The target was a bacterial DUF6883 domain-containing protein, and the sequence used may represent a single domain of it.

Target sequence: MKLPNYEQVIVPQKKITAYLLSLTHPDGKSKAKFFLKFGFTVDNWKIMATAFINHAADHELAKIEPSPFGTRYVIEGELITPDGRNPAVRSVWFIATGDDTPRLVSAYPLE

Its binding site spanned helices, strands and loops, and was addressed with a 79-residue helical minibinder.

Starting binder sequence: SREEDKERLRRIIRRLRSMDDRDARITANLVEAFLKALAAGDPSVDFGESINFLAYVDVPNSEVSRLTDEAVETMRRLV

Here is the predicted structure of the unmutated complex.
Amino acid sequence: MKLPNYEQVIVPQKKITAYLLSLTHPDGKSKAKFFLKFGFTVDNWKIMATAFINHAADHELAKIEPSPFGTRYVIEGELITPDGRNPAVRSVWFIATGDDTPRLVSAYPLE
Amino acid sequence: SREEDKERLRRIIRRLRSMDDRDARITANLVEAFLKALAAGDPSVDFGESINFLAYVDVPNSEVSRLTDEAVETMRRLV
Repeated sequence: MKLPNYEQVIVPQKKITAYLLSLTHPDGKSKAKFFLKFGFTVDNWKIMATAFINHAADHELAKIEPSPFGTRYVIEGELITPDGRNPAVRSVWFIATGDDTPRLVSAYPLE
Repeated sequence: SREEDKERLRRIIRRLRSMDDRDARITANLVEAFLKALAAGDPSVDFGESINFLAYVDVPNSEVSRLTDEAVETMRRLV
């Protein structure tokens, strides 16, 4: 089973540049250390966005978590990285109530 | 006060719903769900999820972006 509407996902620039690749964000800095190590850069954030779009397209759902605000969808599998090491990563997507487009909300190593 | 913040969120919802903008609709719906969940008082609800989603959404329309940021600020005060 696949992320609903996976062909239409959005990866917000702020999620990449201000969270997932931010070494100063208190909740995101450990994630940033990981993703920077595998070759992603803030200047080329679109490469990371494409990697997450492909992550959603290439893998099946691991978990579905409903809430009053919308539904979280968890995907697990290899993330294509610039350095070619392609580590196993969990990406978390959210479809807000009243919308149909998944948006990336977090990602981190699968370990 | 908490009641003033709740009324501010209701005004933000009305303003956003008067706009013909997809991001405005998404924000309004999420803020409304936040208010309903807050009123229900369910301790198991993770309000941080809704706040974090809105805090990092890219919104091209500057007025919708401003209203979204104001909503996030106000929601943070209520939790």

On the target, the site comprised a nonpolar patch (Phe69, Phe94 and Ala96), a charged region (Asp99, Asp100 and Arg103), and a largely helical stretch from Pro12 to Tyr19, joined by His25. The binder met these mainly through its second and third helices and adjoining loops. All structures and binding effects described here were computed rather than measured. Each variant carried one replacement in the binder and was compared with the baseline, the best design up to that point.

## Variant V57M

V57M scored far above the starting design and became the baseline. In the loop after helix 3, valine had made only glancing contact with target Lys14 and Arg103, and methionine merely brushed Arg103. The contacts did not explain so large a gain, although a flexible, unbranched side chain may have suited the loop better.

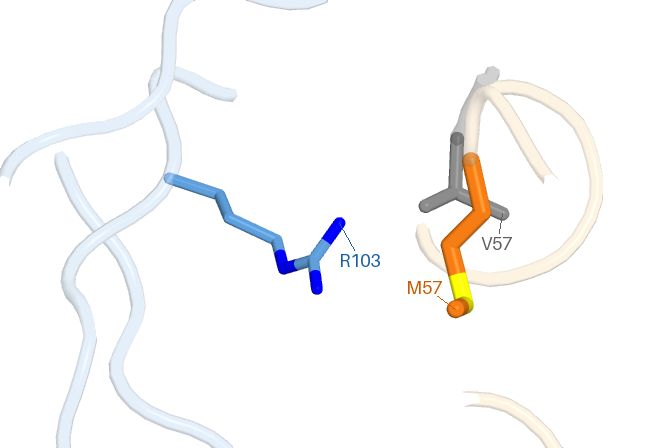
V57M is shown beside target Arg103, with the old side chain in gray, the new one in orange and the target residue in blue. Each close-up shows one of several predicted models, with close polar atoms joined by dashes; the text follows the consensus of the predictions, so the two can differ.

## Variant I26A

The helix 2 replacement I26A was computed to be unfavorable. Alanine still lay against target Asp99, as isoleucine had, but binder Arg22 lost its salt bridges to target Asp99 and Asp100. The smaller side chain probably filled the space against this target loop less completely.

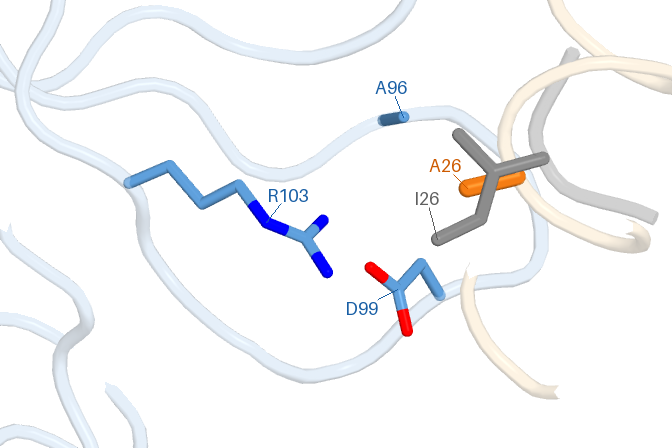
I26A is shown with target Ala96, Asp99 and Arg103.

## Variant A33G

With A33G, also in helix 2, the design was a much poorer predicted binder. The alanine methyl group had rested on target Phe69, which glycine hardly reached. Binder Phe53 also lost contact with target Ala96, and new contacts elsewhere did not compensate. Glycine plausibly cost both nonpolar packing and helix stability.

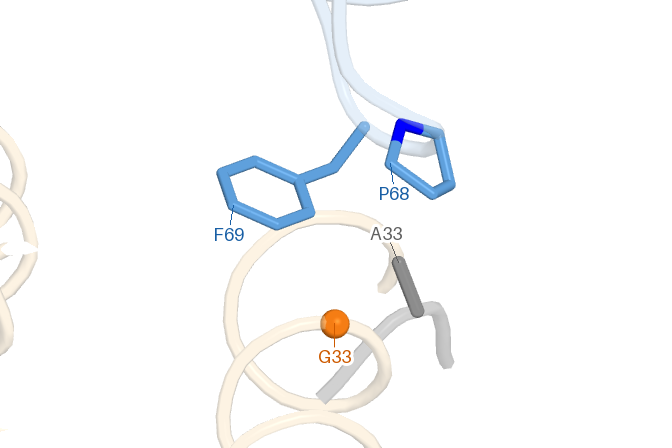
A33G is shown with target Pro68 and Phe69.

## Variant I26K

I26K was expected to reduce affinity sharply. Isoleucine had packed against target Asp99, but the lysine variant could not be placed reliably on the target, leaving its contacts unknown. Together with the alanine result, this suggested that the position needed nonpolar bulk, despite the acidic residue nearby.

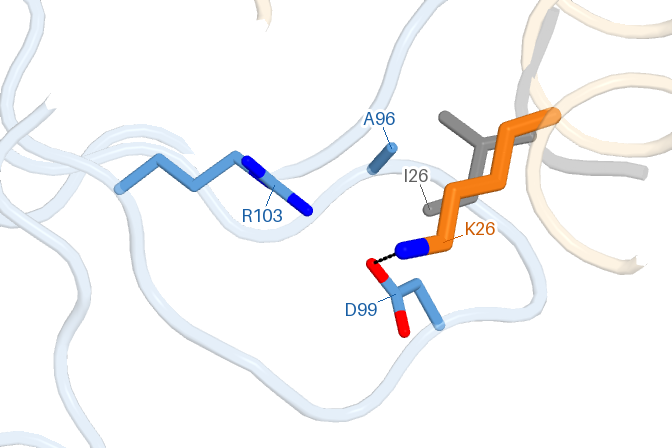
I26K is shown with target Ala96, Asp99 and Arg103.

## Variant Y56I

In helix 3, Y56I scored far below the baseline. Tyrosine had nestled among target Lys14, Lys15, Ala18 and Tyr19 while hydrogen bonding to target His25. No dependable binding geometry emerged for isoleucine, which presumably could replace neither the broad aromatic surface nor the hydroxyl group.

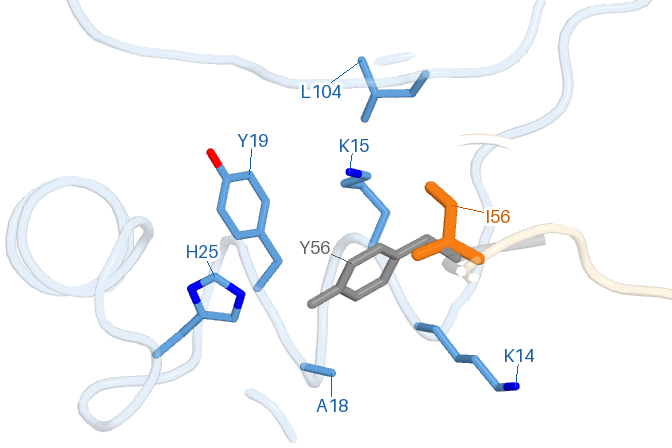
Y56I is shown with target Lys14, Lys15, Ala18, Tyr19 and His25.

## Variant F34I

F34I gave a poorer predicted binder. This helix 2 phenylalanine had only grazed target Phe69, whereas isoleucine packed against it. Binder Arg25 gained a hydrogen bond to the backbone of target Gly98, but binder Phe53 parted from target Ala96. These mixed changes offered no clear explanation, and the ring may have supported the binder's own fold.

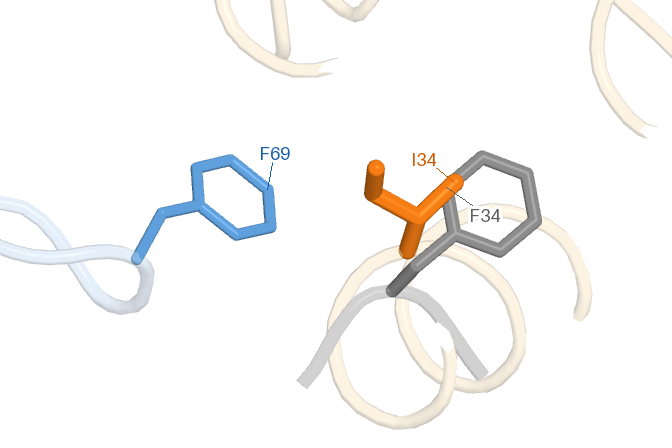
F34I is shown with target Phe69.

## Variant D58I

The loop replacement D58I was computed to be strongly unfavorable. Aspartate had lain against target Pro12, Gln13 and Lys14 and hydrogen bonded to the Gln13 backbone. The variant's placement was too uncertain to interpret, but an isoleucine side chain cannot form that bond, so a polar anchor was probably lost.

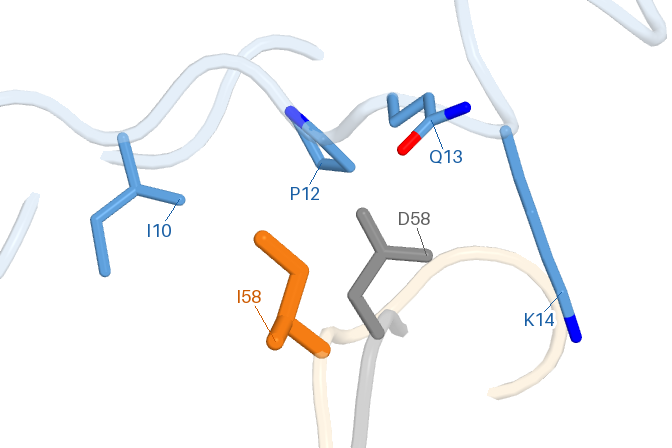
D58I is shown with target Ile10, Pro12, Gln13 and Lys14.

## Variant S62P

S62P was expected to enhance affinity and joined V57M in the baseline. Neither residue at this helix 4 position touched the target consistently. Binder Arg25 gained a hydrogen bond to the target Gly98 backbone, although the same bond had accompanied the unfavorable F34I. Proline may instead have acted indirectly, by restricting the local backbone.

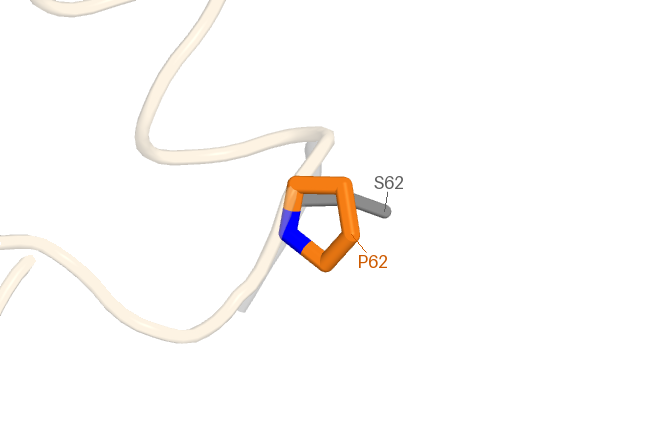
S62P is shown with no target residue close enough to be drawn.

## Variant V45K

V45K scored below the new baseline. From the loop before helix 3, valine had packed against target Pro68 and Phe69, whereas lysine found no stable partner. Binder Asp46 and Phe47 gained contact with target Phe69, but binder Glu49 lost its hydrogen bond to target Ser67 and its packing against Phe94. A long, charged side chain appeared ill suited to this nonpolar surface.

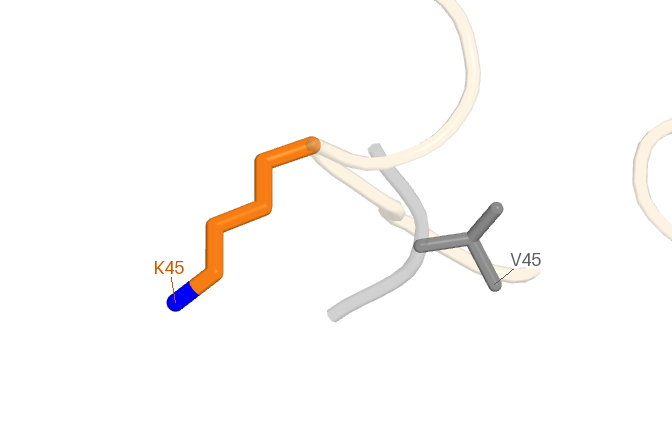
V45K is shown with the old binder laid onto the new pose and no target residue close enough to be drawn.

## Variant S50P

S50P produced a better predicted binder and was carried forward. Like serine, proline contacted target Phe69 from helix 3. Binder Leu30 gained contact with target Ala96, while binder Val45 lost contact with target Pro68. Proline often disrupts helices, but here its nonpolar ring may have matched the aromatic neighbor better than a hydroxyl group did.

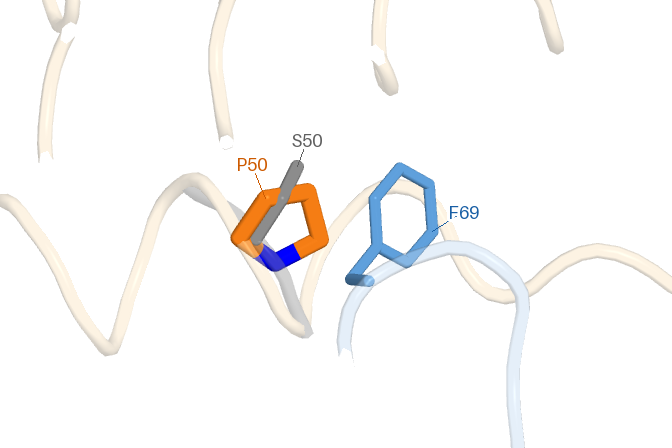
S50P is shown with target Phe69.

## Variant F47W

F47W scored about level with the baseline and was not retained. In helix 3, tryptophan packed against target Phe69, which phenylalanine had only skimmed, and binder Asn29 gained a hydrogen bond to the backbone of target Thr97. Additional contact thus did not guarantee tighter predicted binding.

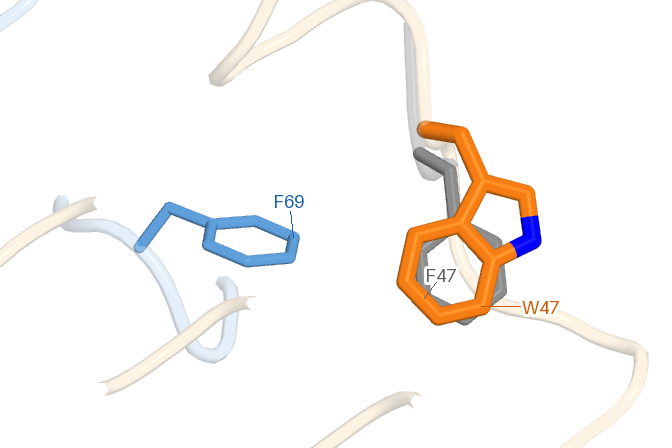
F47W is shown with target Phe69.

## Variant F53L

Another helix 3 replacement, F53L, was expected to reduce affinity. Phenylalanine had spanned target Phe94, Ala96 and Arg103, but leucine reached only Phe94. Binder Leu30 also lost target Ala96, and a new hydrogen bond from the binder Met57 backbone to target Lys14 did not offset the changes. The larger, flat ring seemed necessary to cover these strands.

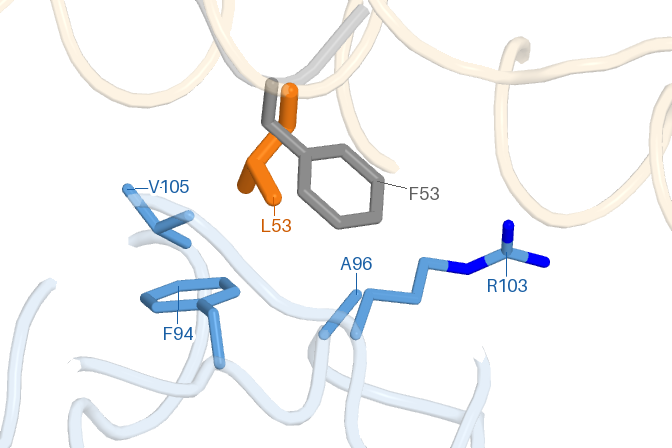
F53L is shown with target Phe94, Ala96, Arg103 and Val105.

## Variant R22E

The charge reversal R22E in helix 2 was computed to be roughly neutral, leaving the baseline unchanged. Arginine had formed salt bridges with target Asp99 and Asp100 and a hydrogen bond with Thr101. Glutamate made no lasting contact, and binder Asp23 lost its salt bridge to target Arg103. Relief of repulsion between the original arginine and target Arg103 may have balanced these losses.

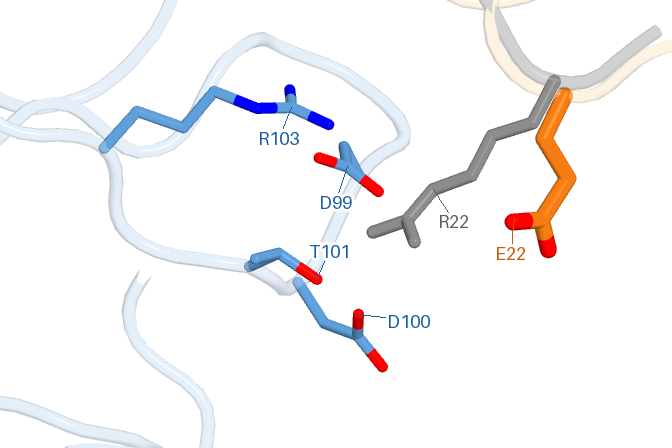
R22E is shown with target Asp99, Asp100, Thr101 and Arg103.

## Variant R25H

R25H was neither a better nor a poorer predicted binder and was set aside. The helix 2 arginine had hydrogen bonded to the backbone of target Gly98, whereas histidine had no regular target partner. That bond apparently contributed little, making it an unlikely source of the S62P gain.

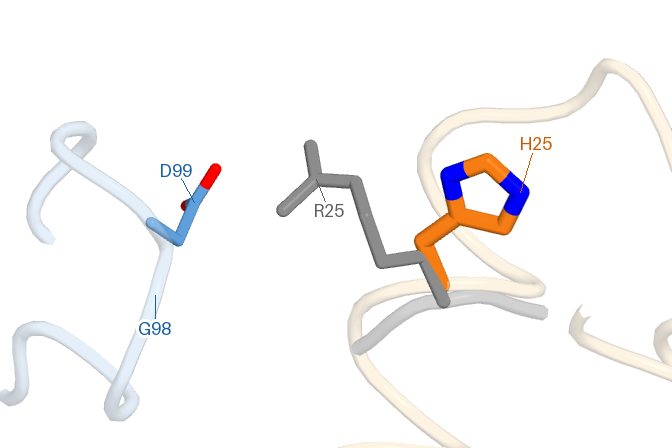
R25H is shown with target Gly98 and Asp99.

## Variant D23T

Predicted affinity was essentially unchanged by D23T, which was not adopted. Threonine gave up the salt bridge from helix 2 to target Arg103, while binder Phe53 gained contact with target Val105. Either the changes balanced, or the ion pair was worth little, as is common where water competes for charged groups.

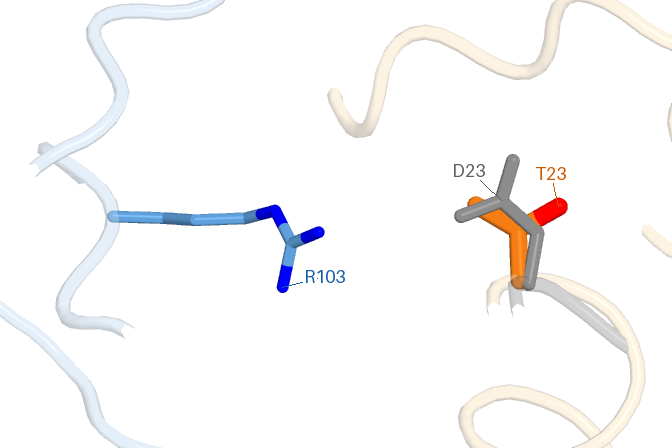
D23T is shown with target Arg103.

## Variant R22I

R22I scored on a par with the baseline, which kept its arginine. Isoleucine lost the polar bonds to target Asp99, Asp100 and Thr101 and only brushed Asp99. Since positive, negative and nonpolar residues fared alike here, the arginine's interactions probably brought little net benefit, and its lost salt bridges were unlikely to explain the I26A result alone.

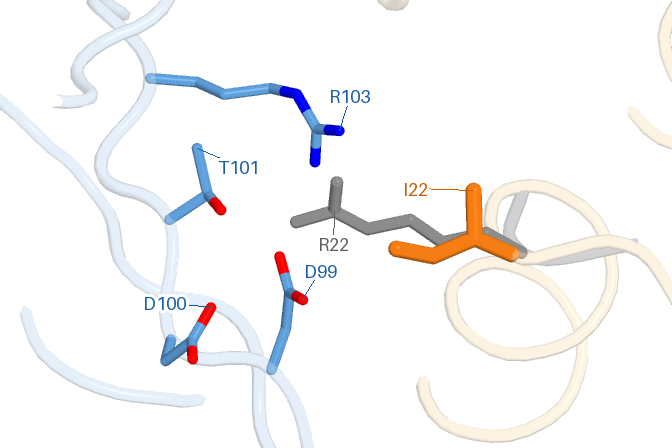
R22I is shown with target Asp99, Asp100, Thr101 and Arg103.

## The final design and the target's preferences

The best design combined V57M, S62P and S50P. It scored far above the start, and its interface was predicted with confidence.

Final binder sequence: SREEDKERLRRIIRRLRSMDDRDARITANLVEAFLKALAAGDPSVDFGEPINFLAYMDVPNPEVSRLTDEAVETMRRLV

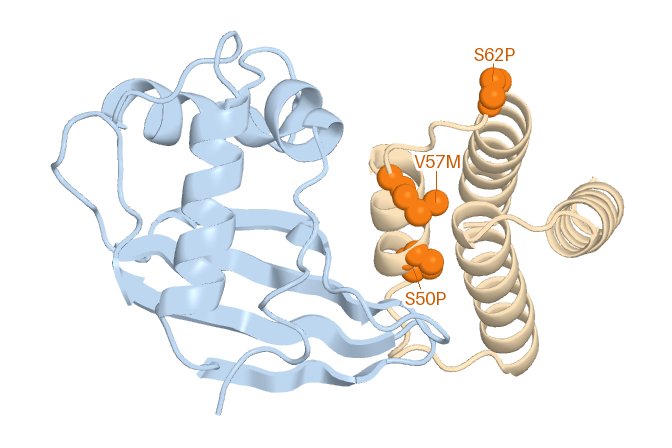
The final complex is shown with the target in pale blue, the binder in pale orange and the side chains that differ from the start as orange spheres.

The predictions favored a binder anchored by aromatic Phe53 across the target's strands, Tyr56 against its helical stretch, and hydrogen-bonding Asp58 at the backbone of target Gln13. Around target Phe69 they preferred compact nonpolar binder residues, namely Ala33, Val45 and Pro50, while binder Ile26 supplied bulk against target Asp99. Met57, Pro62 and Phe34 were also preferred in the binder, despite little or no direct contact.

By contrast, the polar contacts of binder positions 22, 23 and 25 appeared individually dispensable, and a larger ring at position 47 added no clear benefit. The computed results argued against shrinking binder positions 26 and 33, placing lysine at 26 or 45, exchanging the rings at 34, 53 or 56 for branched aliphatic side chains, and replacing the aspartate at 58 with a nonpolar residue such as isoleucine.